# Reshaping a nanobody interface against ZnuA

The target was ZnuA from Natrarchaeobaculum sulfurireducens, the periplasmic binding protein of a zinc ABC transporter.

Target sequence, possibly a single domain of the protein: MGPLQRTRRTVSAGLATLTSGRFGTSPYELHVVDRQTDDAIANYHGHWHGSLPSIPVGESVTLEPVVETADGTELSLGADERYRVEVAVVDESIADGESHGDHVTVTGASPGETAVAFRLLSEGDLEWETSEAIDIDVLPE

Starting nanobody sequence: EVQLVESGGGLVQAGESLRLSCAASGSSSIPFSSGWYRQPPGKQREGVAAIFSDGFTIYAESVKGRFAISKANAKNTVYLQMNSLRPEDTAVYYCKVFHRKKYYWGQGTQVTVSS

Co-folded model of the target and the binder:
Amino acid sequence: MGPLQRTRRTVSAGLATLTSGRFGTSPYELHVVDRQTDDAIANYHGHWHGSLPSIPVGESVTLEPVVETADGTELSLGADERYRVEVAVVDESIADGESHGDHVTVTGASPGETAVAFRLLSEGDLEWETSEAIDIDVLPE
Amino acid sequence: EVQLVESGGGLVQAGESLRLSCAASGSSSIPFSSGWYRQPPGKQREGVAAIFSDGFTIYAESVKGRFAISKANAKNTVYLQMNSLRPEDTAVYYCKVFHRKKYYWGQGTQVTVSS
């Protein structure tokens, strides 16, 4: 019953077998930056480290992903770029995700705990996703 | 503006050890993550090891059990201890850190392992 159970959930077994990286267990590494502070707060390299901020109901957090390939090359992200990142919320009754290419917004809908995964798209097609979701809490008003 | 200075490379015989150092300057904050990459002759750059702010480490499969990454936060320095070196470890080794929104790279240090 450790703290690790608050930050992990497998999204899809099929996607976990798409590619393997030479560095760790992931072909990509993803950092999550809190837009308000410009600091990294979590990263994914086959497993999640760090945590997302809690969100009061009716409020939002804006998260900026930074994605690099296994050789250390940073991808350019954006709505008009080849690559973009989308957020997927496990339980949309608890939190709502909006994706904008180079950032995502998560809004608290109802108090509770859910999780989010990040998806990397290349020209509209799924390229990769975090195979584990990271926990996020929505707090009462 | 973070600047990285690498040291500790050189020429060694197979089976010997080296310790690489990467000192960061230009920021009072500790990087969220620090790591080492290498580029063998004629090959693409590849990840070697990384250490995160919580102390968690990851390694390339080819170096597990032989290499150890560590950091000294008071010195803002990351280290790579390389033991049981093999000729295939020959490469330019690069230090890399993630600080705020940005990656920073060192200039590279040559490691050559003769048989």

The site on the target combined strands and loops. The strands presented small hydrophobic residues (Val33, Ala40, Val66) along with His31, Asn43 and several acids, including Asp38, Asp39, Glu64 and Glu68. The loops contributed Phe23, His45 and His49.

All structures and binding effects described here were predicted by computation, and none was measured in a laboratory. A script made each set of replacements on the template, meaning the best design so far. Residues are numbered sequentially along each chain, without an antibody numbering scheme.

## F32D/F56L

The predicted effect of F32D/F56L on binding, judged against the starting template, was neutral. In CDR1, Phe32 had lain against the target's His31 and the stretch from Ala40 to Asn43, whereas the short, charged Asp32 reached only Ala40. In CDR2, Leu56 preserved the contact that Phe56 had made with target His49.

Elsewhere, binder Arg100 lost its salt bridge to Asp39, while new contacts formed with the target's Gly21 and Arg22. Gains and losses may have offset each other, and the template was kept.

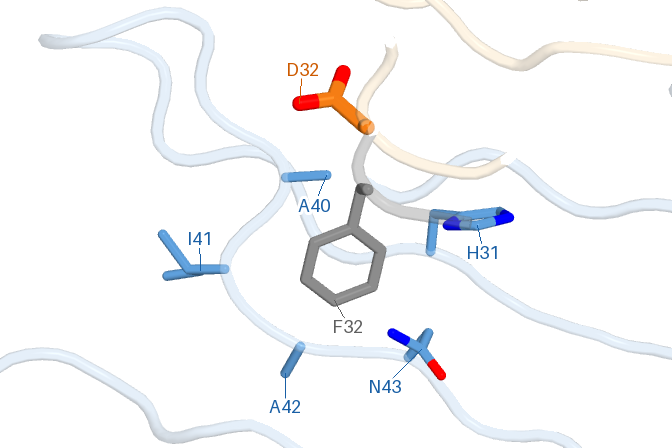
F32D beside target His31 and Ala40 to Asn43, with the old side chain in gray, the new one in orange and target residues in blue. The close-ups each come from a single predicted structure, whose polar contacts are dashed; only those that persist from model to model count as bonds in the text.

## F56W/F98L

For F56W/F98L, the computed effect on binding was unfavorable. Phe98 in CDR3 had covered the target's His31, Val33, Ala40 and Val66, and Phe56 had rested on target His49. The variant could not be placed reliably on the target, so there were no new contacts to show whether the bulkier tryptophan or the smaller leucine was responsible. Neither was carried forward.

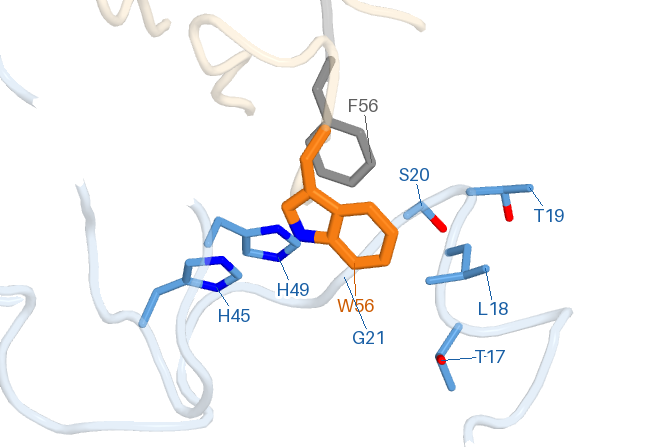
F56W with target Thr17 to Gly21, His45 and His49.

## D54R/F98Y

The D54R/F98Y design was predicted to bind less tightly than the template. Asp54 in CDR2 had formed a hydrogen bond with target His49, and arginine reversed its charge and lengthened it. Tyr98 added a hydroxyl to a ring that had faced a largely nonpolar patch. Either could have been disruptive, but the modelled pose was too uncertain to tell, and the template stood.

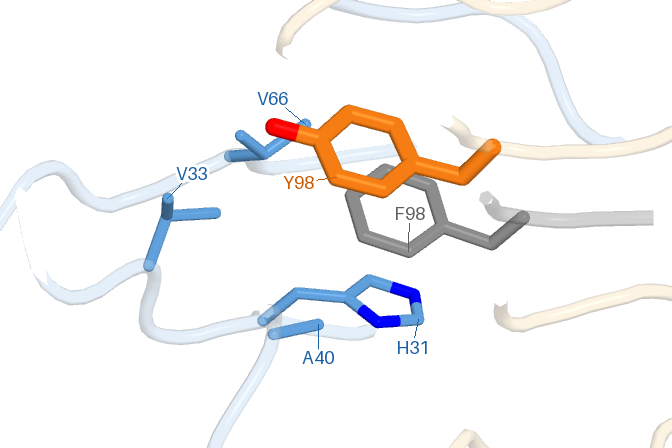
F98Y with target His31, Val33, Ala40 and Val66.

## F32V/D54R

When F32V/D54R was evaluated for binding, the prediction was unfavorable. Valine removed the ring that had spanned target His31 and Ala40 to Asn43, and arginine again replaced the aspartate bonded to target His49. No dependable pose emerged, and the design was set aside. Both designs containing Arg54 had fared worse, which cast suspicion on it, although it was never tested alone.

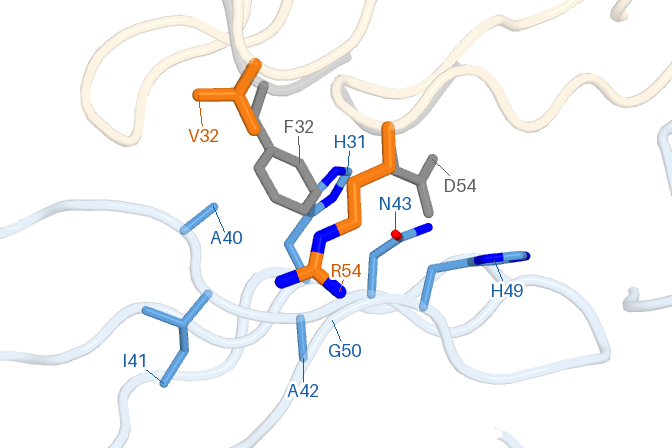
F32V/D54R laid onto the earlier design's pose, with target His31, Ala40 to Asn43, His49 and Gly50.

## F52Y/I58V

Modelled against the target, F52Y/I58V showed essentially no change in affinity. Both CDR2 replacements were conservative. Tyr52 stayed against target Asn43 and His45 and added a hydrogen bond to Glu29, while Val58, one carbon smaller than isoleucine, still reached target Phe23 and His45. The extra bond may only have repaid the cost of taking polar groups out of water. The template was unchanged.

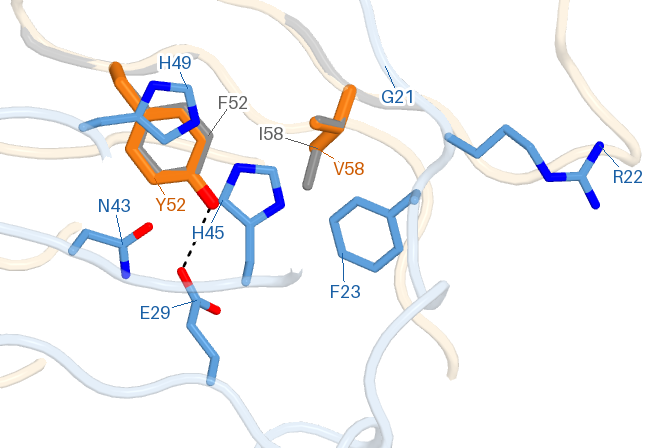
F52Y/I58V, with the old binder laid onto the new pose, among target residues including Phe23, Glu29, Asn43 and His45.

## F32Y/K101R

Judged against the template, F32Y/K101R brought a large improvement in predicted binding. Tyr32 touched the same target residues as phenylalanine had. In CDR3, Arg101 kept the lysine's salt bridges to target Asp38 and Glu64 and its contact with Val33. Elsewhere, binder Ile58 and Tyr59 engaged Gly21, binder Glu61 paired with Arg22, and binder Ser33 lost its hydrogen bond to His31.

Arginine's broad guanidinium group can bridge carboxylates well, but such similar local contacts did not explain the size of the gain or assign it to one replacement. Both entered the template.

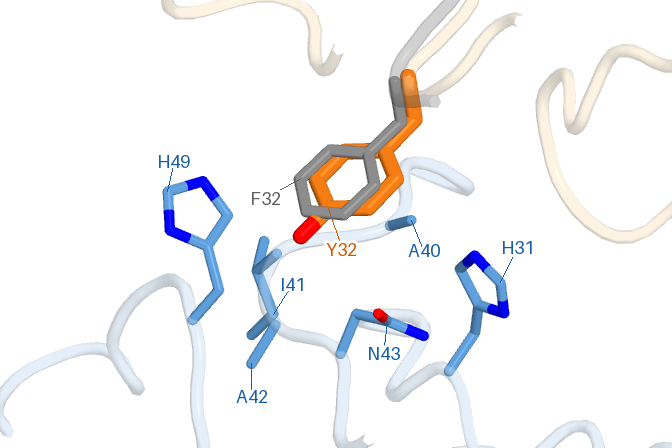
F32Y with target His31, Ala40 to Asn43 and His49.

## Y103P

The computed effect of Y103P on binding was strongly favorable. Tyr103 in CDR3 had hydrogen-bonded to target His31 and Glu68 and also lain against Val66 and Glu74. Proline only grazed Glu68 and Glu74.

The new contacts lay elsewhere: binder Arg100 made a backbone-to-backbone hydrogen bond with Ala40, binder Tyr32 left His31 and bonded to the backbone of Ala42, and binder Phe56 reached Gly21. Proline restricts the backbone and may have held CDR3 in a shape that suited the target strand, or removing the large ring may have let the loop settle. This design became the template.

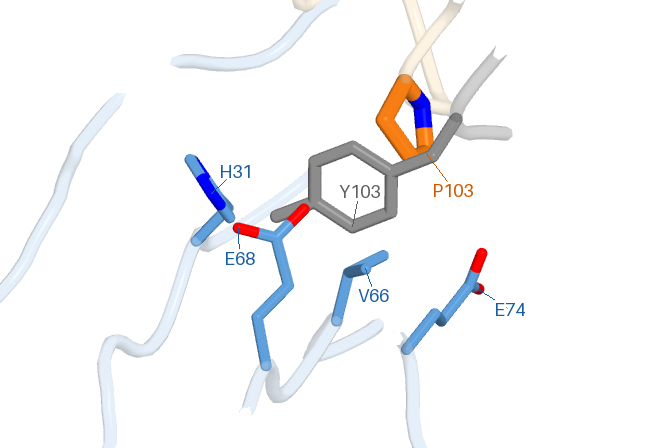
Y103P with target His31, Val66, Glu68 and Glu74.

## R100G

Taken alone, R100G gave a design expected to bind about as tightly as the template. Arg100 in CDR3 had formed salt bridges with target Asp38 and Asp39 and hydrogen bonds to the backbone of Thr37 and Asp38. Glycine gave these up but retained the main-chain bond to Ala40. The side chain apparently added little net benefit, as is common for flexible charged groups competing with water. The template kept Arg100.

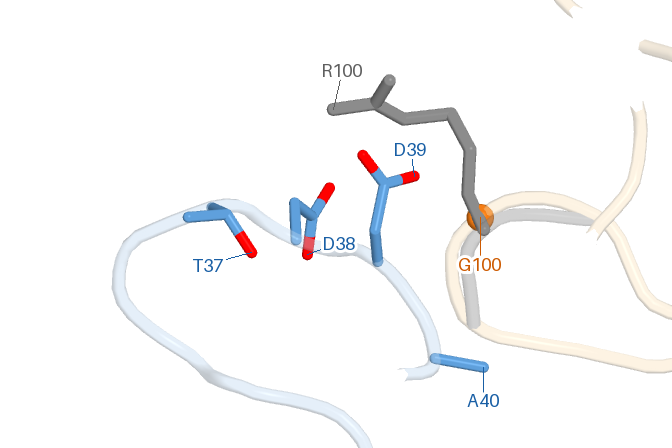
R100G with target Thr37, Asp38, Asp39 and Ala40.

## F56N/R101H/P103R

F56N/R101H/P103R was assessed for binding, and the computed verdict was unfavorable. Asn56 hydrogen-bonded to target His49 but lacked the phenylalanine's reach to Thr19, Ser20 and Gly21. His101 hydrogen-bonded to target Asp38, giving up the salt bridges and the Val33 contact. Arg103 touched target Val66 and paired with Glu74, while the backbone bond from binder Arg100 to Ala40 disappeared.

Lost packing, lost charge at position 101 or a looser CDR3 could each have contributed. None of these replacements was kept.

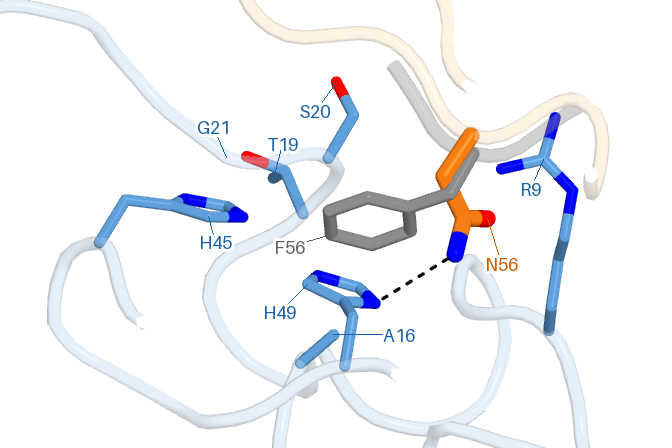
F56N among target residues including Thr19, Ser20, Gly21, His45 and His49.

## T57N/R100K/P103H

Relative to the template, T57N/R100K/P103H reduced predicted binding. Asn57 in CDR2 preserved the backbone bond to target Gly21. Lys100 still paired with target Asp39 but lost the salt bridge to Asp38 and the backbone bond to Ala40. His103 gained hydrogen bonds to target Glu68 and Glu74, and binder Tyr32 came away from Ala42.

Once more, replacing Pro103 coincided with richer local contacts, loss of the Ala40 bond and a poorer result. That supported a role for loop shape, though the accompanying replacements left it unproven. The template was retained.

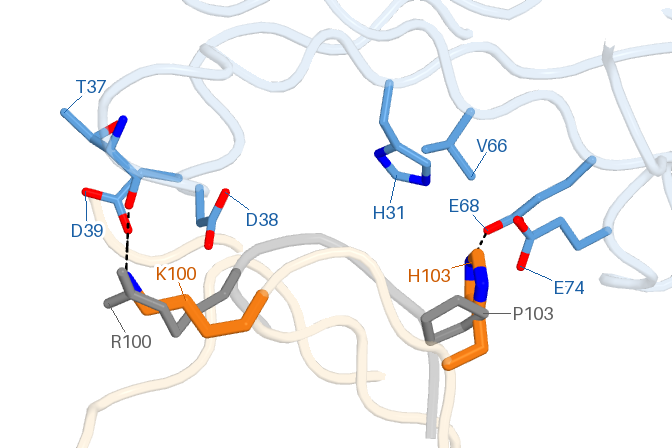
R100K/P103H with target His31, Thr37 to Asp39, Val66, Glu68 and Glu74.

## I58D/R100G

For I58D/R100G, the modelled effect on binding was favorable. Ile58 had offered only nonpolar contact to target Gly21, Phe23 and His45. Asp58 kept those neighbors and added hydrogen bonds to His45 and the backbone of Arg22 and Phe23. Gly100 again held the main-chain bond to target Ala40, although binder Thr57 lost its bond to Gly21.

Because R100G alone had been neutral on the same template, the gain probably came from Asp58, whose carboxylate could satisfy hydrogen-bond donors in the target's loops. Both replacements were carried forward.

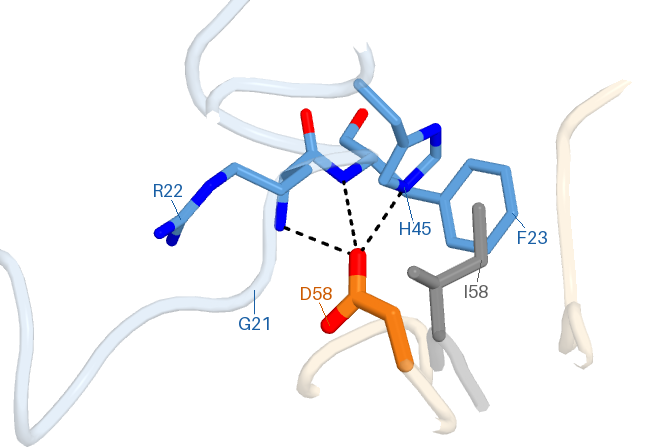
I58D with target Gly21, Arg22, Phe23 and His45.

## Y32E/D58E

The Y32E/D58E design was expected to bind less tightly than the template. Tyr32 had lain along target Ala40 to Asn43 and bonded to the backbone of Ile41, Ala42 and His49. Glu32 lost those bonds and some of that packing, bonding to target His31 instead. Glu58 kept the bond to target His45 but lost those to the Arg22 and Phe23 backbone, perhaps because it was too long.

An acid at position 32 had been tolerated in an earlier design, so the loss could not simply be blamed on Glu32. Neither replacement was adopted.

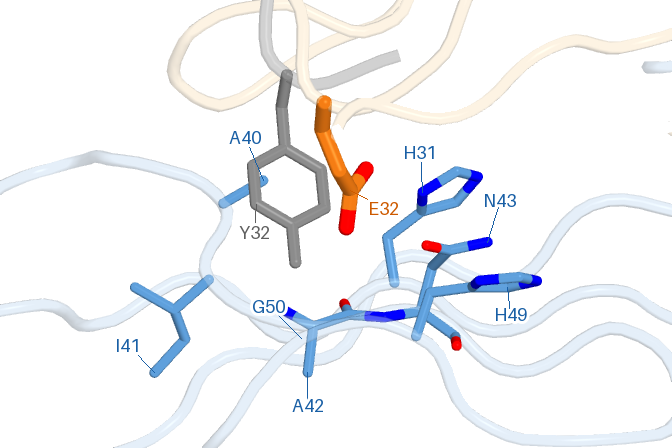
Y32E with target His31, Ala40 to Asn43, His49 and Gly50.

## F98N

Modelled against the target, F98N showed a large loss in affinity. Phe98 had covered target His31, Val33, Ala40 and Val66, whereas asparagine made only glancing contact with His31 and Glu68. Its CDR3 neighbors suffered too: Gly100 lost its backbone bond to Ala40, and Arg101 left Val33. A small polar amide was probably a poor partner for this hydrophobic patch and a weak support for the loop. The template kept Phe98.

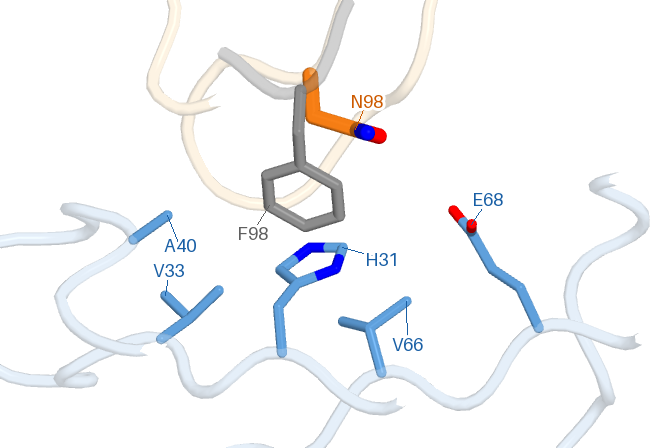
F98N with target His31, Val33, Ala40, Val66 and Glu68.

## Y32F/S33M/F98V

The predicted effect of Y32F/S33M/F98V on binding, judged against the template, was an improvement. Phe32 stayed along target Ala40 to Asn43 without the tyrosine's hydrogen bonds. Next to it in CDR1, Met33 rested on target Asn43, where serine had only brushed His31. Val98 retained just the His31 contact, and the binder's framework Tyr37 gained a hydrogen bond to Glu29.

Unlike asparagine, valine kept position 98 nonpolar, which may explain why a smaller residue was acceptable. No single replacement could be credited, and all three entered the template.

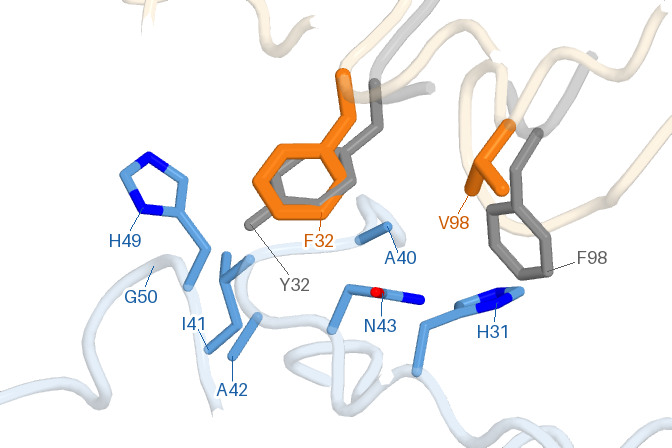
Y32F/F98V with target His31, Ala40 to Asn43, His49 and Gly50.

## F32Y

The computed effect of F32Y on binding was negligible. Tyr32 still lay against target Ala40, Ile41 and Ala42, gave up packing against Asn43, and added hydrogen bonds to the backbone of Ile41, Ala42, Asn43 and His49. These brought no evident benefit, perhaps because they replaced equally good bonds to water. The result also hinted that Arg101 had driven the F32Y/K101R gain, though on a different template. Phe32 was retained.

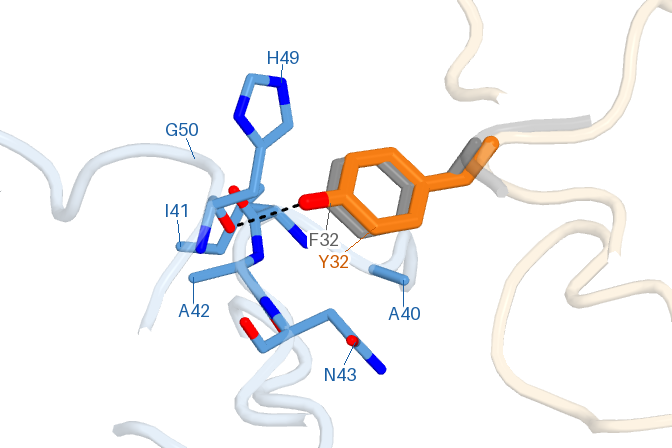
F32Y with target Ala40 to Asn43, His49 and Gly50.

## The resulting design: S33M/I58D/F98V/R100G/K101R/Y103P

The best design overall was the one produced by Y32F/S33M/F98V. It was predicted to bind far better than the starting nanobody, and its interface was modelled with confidence.

Final sequence: EVQLVESGGGLVQAGESLRLSCAASGSSSIPFMSGWYRQPPGKQREGVAAIFSDGFTDYAESVKGRFAISKANAKNTVYLQMNSLRPEDTAVYYCKVVHGRKPYWGQGTQVTVSS

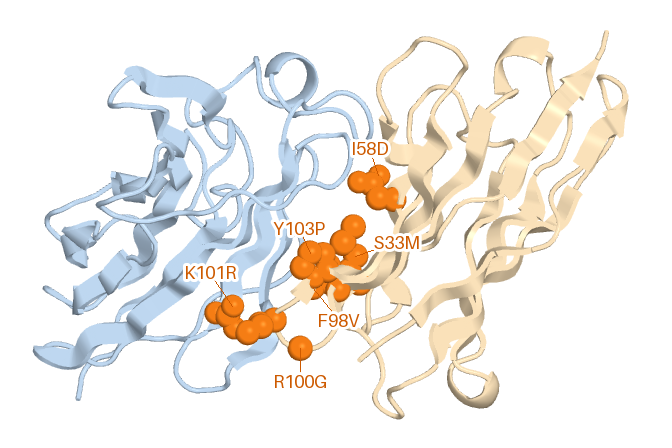
The whole final complex, with the target in pale blue, the binder in pale orange and the side chains that differ from the start as orange spheres.

## What the predictions favored

In CDR3, the predictions favored proline at binder position 103, the clearest single gain, and arginine at 101, facing target Asp38 and Glu64. Position 100 needed no side chain, but its backbone bond to target Ala40 was present in every template from Y103P onward. Position 98 suited a nonpolar residue against target His31, either phenylalanine or valine, although leucine fared worse when paired with Trp56.

In CDR2, they favored aspartate at 58, which in the final model bonded to target His45 and His47. Binder Phe52, Asp54 and Phe56 remained around His49. In CDR1, phenylalanine and tyrosine served equally at 32 along target Ala40 to Asn43, and Met33 belonged to a favorable combination. Binder Tyr37, Arg45, Lys96 and Trp105 also supported the interface but were never varied.

The predictions argued most firmly against asparagine at 98. With less certainty, because other replacements accompanied them, they disfavored arginine at 54, glutamate at 32 and 58 together, and exchanging Pro103 for arginine or histidine. Extra side-chain hydrogen bonds and salt bridges were an unreliable guide on this acidic surface, where loop shape and nonpolar fit appeared to matter at least as much.